Designing a Minibinder for a Fungal Profilin

A protein surface that mixes oily and charged groups poses a chemical problem: covering the former pays, but stripping water from the latter carries a cost. This site, on the actin-binding protein profilin from Agaricales, presented such a mixture across a helical stretch, neighboring strands and loops. The starting binder was a helical protein of 86 residues.

Target sequence: MALDGWRAHLPGLLADSKGNRVATKAAILVVQGEHIWVVSSDGYNLSTDEQKAIVAGLSNPDHVQATGIRADGKKFLTIRAEPERIYGKKQADGIIIVKTVQTVIVVEYAAPVQAAEATVHVERYAQDHLISKGY

Starting binder sequence: MIPEEKKEKYKNLSEEDKKLVAAFAYYQLKNLGEVDYIDKTIELIIEVIDDVLWLKENEPEIFDFLKNIDEESFEKFLKIFEKKLE

Structure prediction before any mutation:
């Protein structure tokens, strides 16, 4: 899938099928060996160090539990970390990281969107639109 | 050595709040390897106190996973940890 194909998923991560916004920022990290290619929503800027740490965190969840999650210059308290997902909080704001077959999805949400609403949406989107299709 | 003023922030918490912050930090660090967990746990607790307490007041259900903590292991940790803060 070319980068434009990955970018086409960003709107569906940010809003539900009815157009209700469930997130404020989204990025897709396309992981190929040691290289990471990124498509991101407007104004969402993950540094190279942040991208590497996010991907490494899925490979070593116990370490990300201790260090927190850095994204777009913010630090989130790690709430849960597993090989396929990492959830973090910064007061009412949150971050959802979900591994697919070929990518790592990174989504931030903010009040009034609640953690459970954003998490269910992102996990379902990843499963239905990417993982189930081999992406 | 952790600065005394940072230790005082933890010591001035209610017993309920101390327990929550300590349990959170213990849970996050319990699976790290042979590194000295106590000093790292103290550093983590001090860093996260405000964030943990904000979540307790505003989104307390986020800590439901802590009820899965092994009480015996946590109690052993807590005795050592609190002795180091004295």
């Amino acid at each position: 899938m070319a980068l434009d194909g990955w970018r086409a998923h960003l709107p569906g991560l940010l809003a539900d099928s009815k157009g209700n916004r469930v997130a404020t920022k989204a990025a897709i990290l396309v992981v190929q060996g040691e290289h990471i290619w990124v498509v991101s929503s407007d104004g969402y800027n993950l540094s190279t160090d942040e991208q590497k740490a996010i991907v490494a965190g899925l490979s070593n969840p116990d370490h990300v539990q201790a260090t927190g999650i850095r994204a777009d210059g913010k630090k989130f308290l790690t709430i849960r970390a597993e090989p396929e997902r990492i959830y973090g909080k910064k007061q009412a704001d949150g971050i959802i990281i979900v591994k697919t077959v070929q990518t790592v999805i990174v989504v931030e949400y903010a009040a009034p969107v609640q953690a459970a609403e954003a998490t269910v949406h992102v996990e379902r989107y990843a499963q239905d639109h990417l993982i189930s299709k081999g992406y | 050595m952790i600065p005394e003023e940072k230790k005082e922030k933890y010591k001035n918490l209610s017993e309920e709040d101390k327990k929550l912050v300590a349990a959170f930090a213990y849970y996050q660090l319990k699976n790290l390897g042979e590194v000295d967990y106590i000093d790292k746990t103290i550093e983590l607790i001090i860093e996260v106190i405000d964030d943990v307490l904000w979540l307790k007041e505003n989104e307390p259900e986020i800590f439901d996973f802590l009820k899965n903590i092994d009480e015996e292991s946590f109690e052993k940790f807590l005795k050592i940890f609190e002795k180091k803060l004295e």

Nothing was measured in a laboratory; every structure and outcome was computed. Each mutation was made in the binder and judged against the working design, the best obtained up to that point.

Design 1. L32F enlarged a loop leucine that packed against the target's D62. In the computational screen, the mutation was predicted to weaken binding. No reliable bound arrangement emerged, so a poor fit for the rigid ring could only be suspected. The starting binder remained the working design.

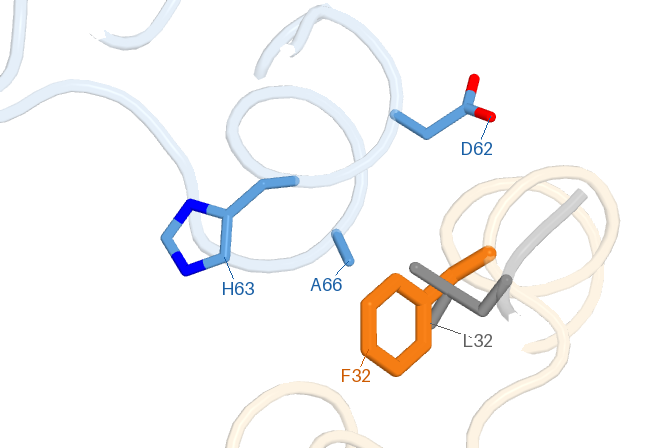
L32F near the target's D62, H63 and A66, with the old side chain gray, the new one orange and target residues blue. Throughout, dashed lines are the polar contacts of just the one model drawn; the discussion ignores those that don't recur across predictions.

Design 2. V48H replaced a valine in helix 3 that rested on the target's L77. The variant's predicted hold on the target was much stronger. Histidine reached both L77 and K75, while the binder's L44 gained packing on L77 and its Q28 traded packing for a hydrogen bond to the target's Q65. The binder's N31 and I62 lost contact with D62 and K89, respectively. A flat, partly polar ring probably suited the boundary between leucine and lysine. This became the working design.

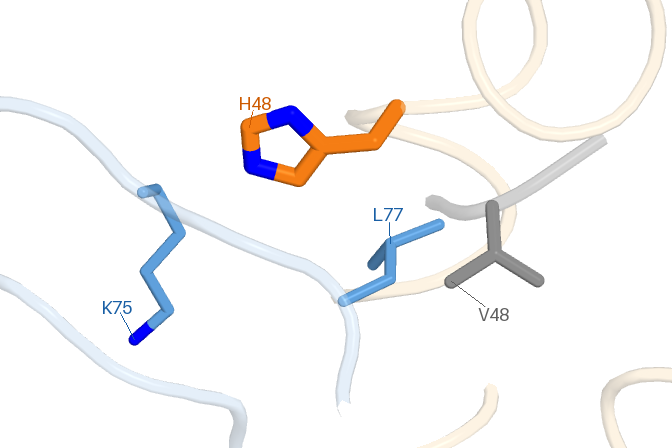
V48H beside the target's K75 and L77.

Design 3. Q28V removed a helix 2 glutamine that hydrogen-bonded to the target's Q65 side chain and to the backbone of Q65 and T78. With this mutation, computed affinity fell sharply. Valine merely packed on Q65, and the binder's I62 lost the target's I79. The missing amide was the likely cause.

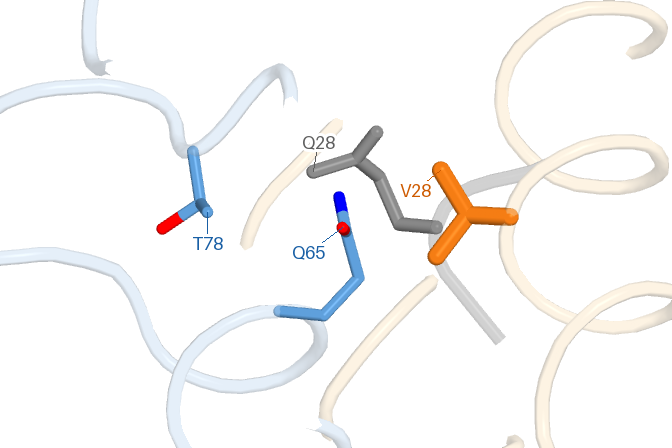
Q28V beside the target's Q65 and T78.

Design 4. E59G altered a loop glutamate that formed a salt bridge with the target's K89. The variant's predicted affinity decreased greatly, and its placement on the target was uncertain. Glycine could not pair with lysine and may also have loosened the loop.

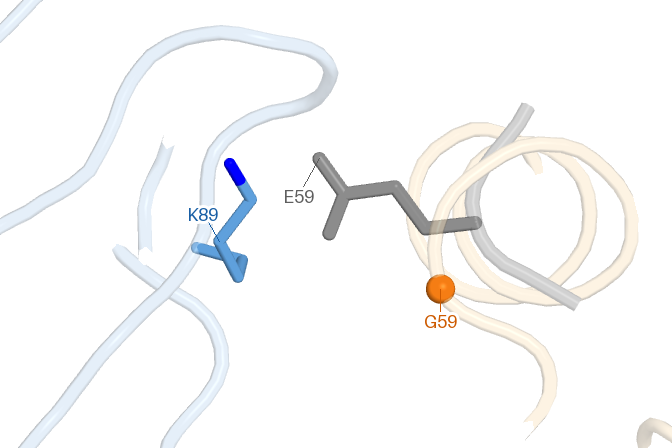
E59G near the target's K89.

Design 5. L44A shortened a helix 3 leucine that lay against the target's T67, K75 and L77. Once it was made, the modelled interaction was severely undermined. Alanine only grazed the target's A66, and new packing of the binder's D51 on L77 did not compensate. A methyl group was apparently too short to engage this patch.

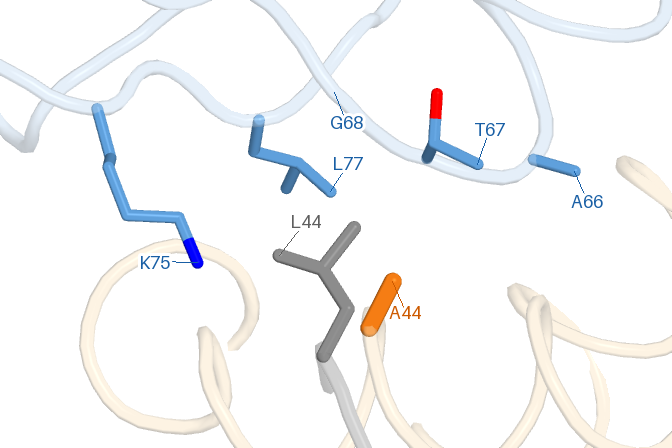
L44A among the target's A66, T67, G68, K75 and L77.

Design 6. D51K reversed the charge of a helix 3 aspartate that hydrogen-bonded to the target's Q91. Its predicted effect was to reduce binding substantially, and no dependable complex was obtained. Lysine could not accept a hydrogen bond and may have been repelled by the target's K89 and K90.

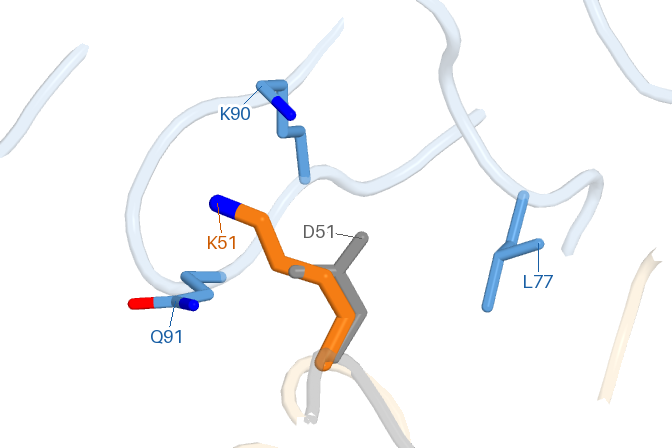
D51K laid onto the earlier design's pose, with the target's L77, K90 and Q91.

Design 7. Q28T put a short, polar residue in place of the glutamine bonded to the target's Q65 and T78. The screen predicted much weaker binding. Threonine scarcely reached Q65; the binder's K40 gained contact with T67, but its I62 lost I79. Taken with valine, this suggested that the position needed glutamine's reach as well as its polarity.

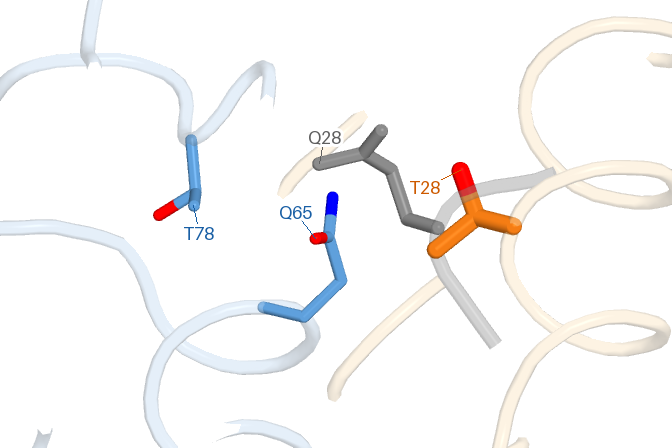
Q28T beside the target's Q65 and T78.

Design 8. W54Q exchanged a helix 3 tryptophan that covered the target's Q91 and A92. The variant's computed hold was far weaker, with no trustworthy binding mode. A flexible amide presumably could not replace a broad ring against this target loop.

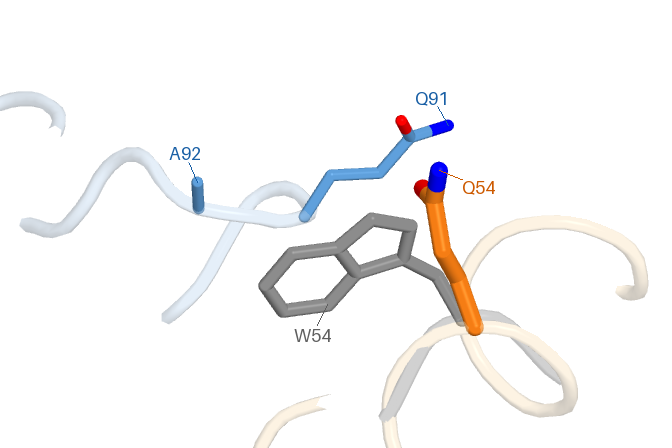
W54Q laid onto the earlier design's pose, with the target's Q91 and A92.

Design 9. L44D introduced a negative charge where leucine touched the target's T67, K75 and L77. With this mutation, predicted affinity stayed about where it was. Aspartate formed a salt bridge with K75, and the binder's N31 and L32 gained contacts with the target's D62 and H63, although H48 lost L77. Charge pairing seemingly offset the lost packing, which alanine could not do. The working design kept leucine.

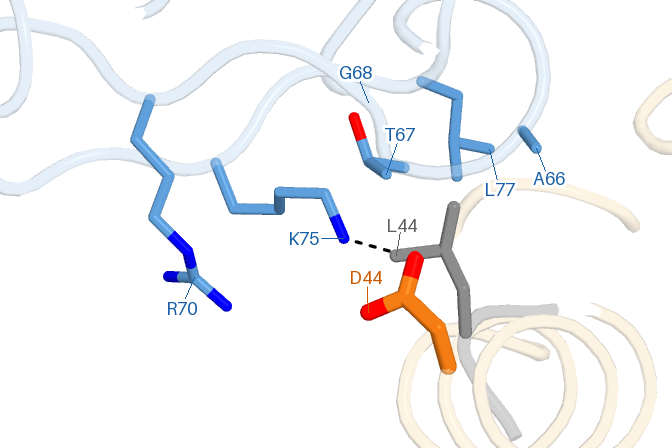
L44D among the target's A66, T67, G68, R70, K75 and L77.

Design 10. E59W placed a large aromatic residue where glutamate paired with the target's K89. The variant's computed affinity decreased steeply, even though tryptophan packed on K89 and A115. Since both removing and enlarging the side chain fared badly, the negative charge was probably what mattered.

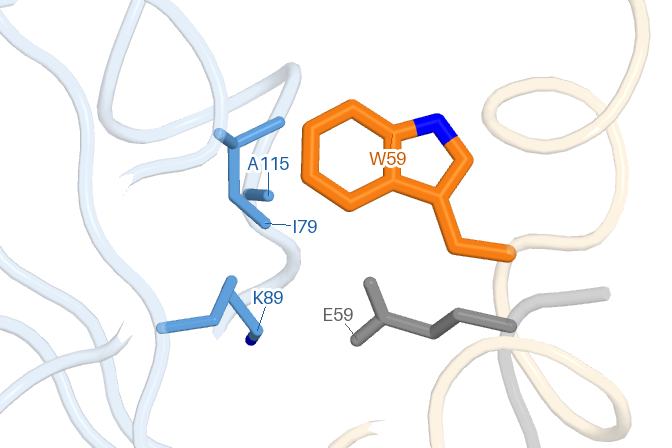
E59W near the target's I79, K89 and A115.

Design 11. F24I changed a helix 2 phenylalanine that only brushed the target's L77 and I79 in the working design. Once it was made, the predicted interaction was badly undermined. Isoleucine had no persistent target contact, and the binder's Q28 lost its bond to the Q65 side chain. The ring may have supported neighboring residues more than it gripped the target.

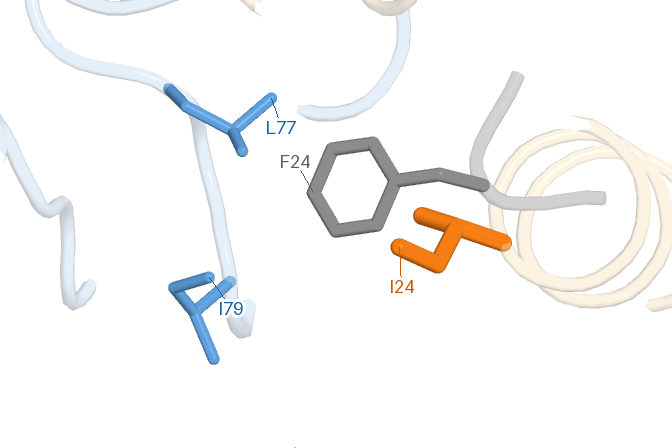
F24I near the target's L77 and I79.

Design 12. W54F substituted a smaller ring for the tryptophan lying on the target's Q91 and A92. It did essentially nothing to predicted binding. Phenylalanine retained both contacts, while the binder's N31 hydrogen-bonded to D62 and its Y37 gained a hydrogen bond to H63 and packing on T67. Set against glutamine, this suggested that an aromatic face sufficed. The working design kept tryptophan.

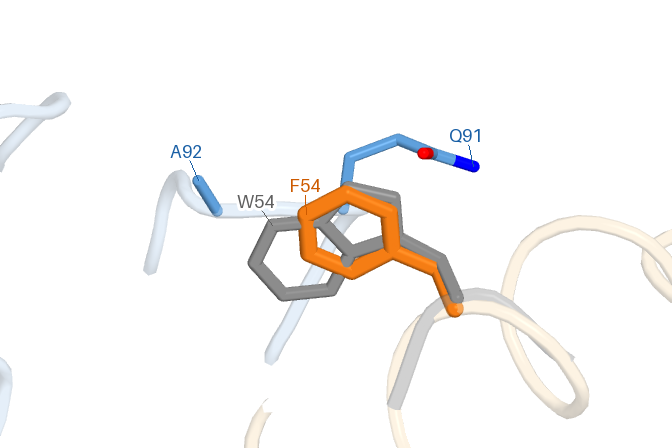
W54F beside the target's Q91 and A92.

Design 13. F24Y added a hydroxyl to the ring that lightly touched the target's L77 and I79. In the screen, it was predicted to weaken binding greatly. Yet tyrosine packed on L77, and the binder's Q28 gained packing on Q65, so the contacts did not explain the loss. Together with isoleucine, it implied a position sensitive to both shape and polarity.

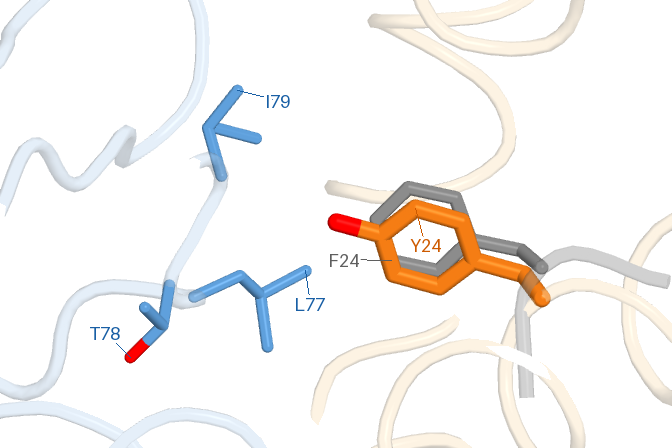
F24Y near the target's L77, T78 and I79.

Design 14. D51L put a nonpolar side chain in place of the aspartate bonded to the target's Q91. The variant's modelled hold was much weaker, and its position on the target could not be assigned with confidence. Leucine added no positive charge, so loss of the carboxylate was the simplest explanation for both this result and that of lysine.

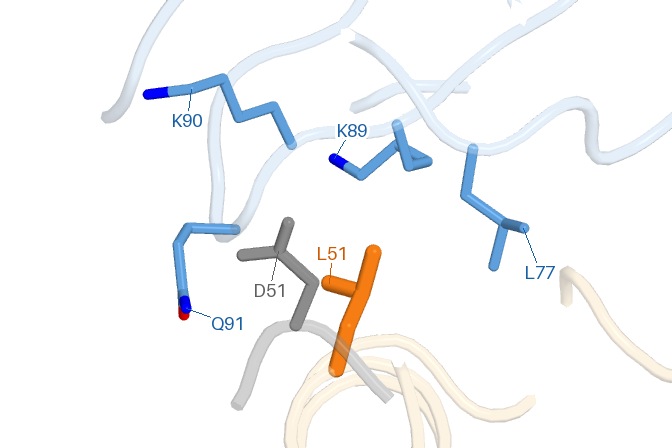
D51L near the target's L77, K89, K90 and Q91.

Design 15. Y37F removed the hydroxyl from a helix 3 tyrosine that packed on the target's H63 and A66. With this mutation, predicted affinity rose. Phenylalanine lay against H63 and T67 instead, perhaps settling more easily without a polar group that needed water or a partner. This became the working design, with V48H retained.

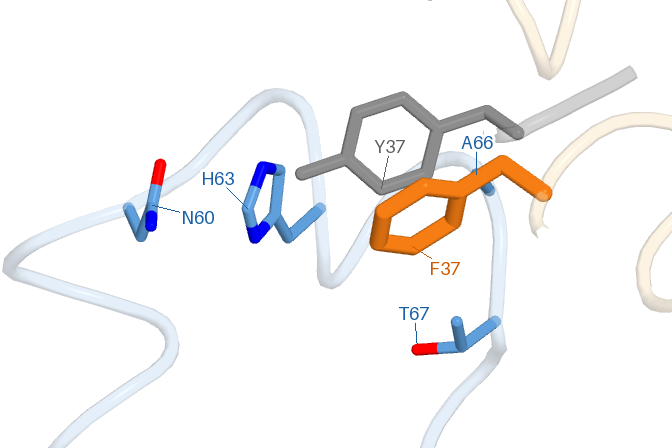
Y37F near the target's N60, H63, A66 and T67.

Design 16. I38P changed a helix 3 isoleucine that made no lasting contact with the target. The variant's predicted affinity decreased drastically, and no convincing complex resulted. Proline lacks a backbone NH and may have distorted the helix that carried much of the interface.

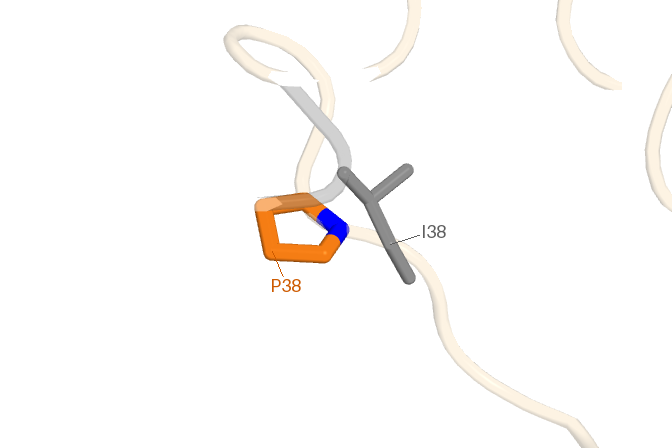
I38P, with no target residue close enough to be drawn.

Design 17. L66A trimmed a helix 4 leucine that had no steady contact with the target. Once it was made, the computed interaction was essentially preserved. Alanine also stayed clear of the target and, being well suited to helices, probably left the fold intact. The working design kept leucine.

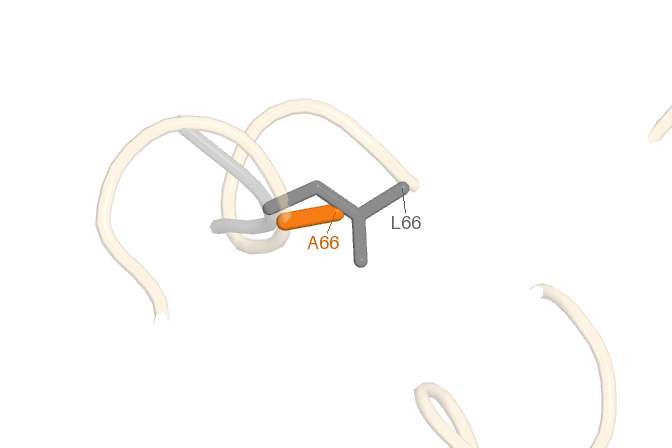
L66A, with no target residue close enough to be drawn.

Design 18. L29R placed a long, charged side chain where a helix 2 leucine skimmed the target's A66. Its predicted effect was to reduce binding markedly. Arginine made no stable target contact, and the binder's Q28 and T41 lost their hydrogen bonds to the backbone of Q65 and A66. The binder's F37 moved from T67 to D62 and A66, and its L32 gained Q65. Arginine apparently shifted how this region sat on the target's helix, and it was not kept.

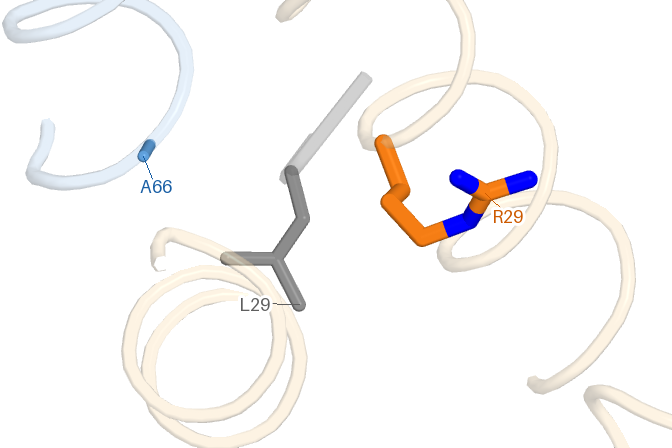
L29R near the target's A66.

The best design overall was design 15, carrying V48H and Y37F. It had a confidently modelled interface and was predicted to bind far better than the starting binder.

Final binder sequence: MIPEEKKEKYKNLSEEDKKLVAAFAYYQLKNLGEVDFIDKTIELIIEHIDDVLWLKENEPEIFDFLKNIDEESFEKFLKIFEKKLE

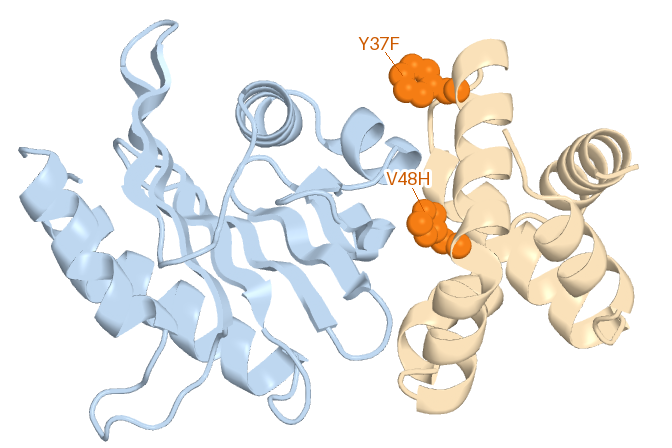
The final complex, with the target pale blue, the binder pale orange and side chains differing from the start as orange spheres.

Along the target's helical stretch, the predictions favored phenylalanine at binder position 37 against H63 and T67, leucine at 32 against D62 and H63, and glutamine at 28 reaching Q65 and the T78 backbone. The binder's T41 added a hydrogen bond to the A66 backbone. Over the target's K75 and L77, they favored histidine at 48 and either leucine for packing or aspartate for charge pairing at 44. Farther along, they favored aspartate at 51 for Q91, an aromatic ring at 54 for Q91 and A92, and glutamate at 59 for K89.

The predictions argued against removing either acid at 51 or 59, short side chains at 28, alanine at 44, glutamine at 54 and phenylalanine at 32. They also favored keeping the binder's F24, L29 and I38, where isoleucine or tyrosine, arginine and proline, respectively, were costly even though the original residues touched the target little or not at all.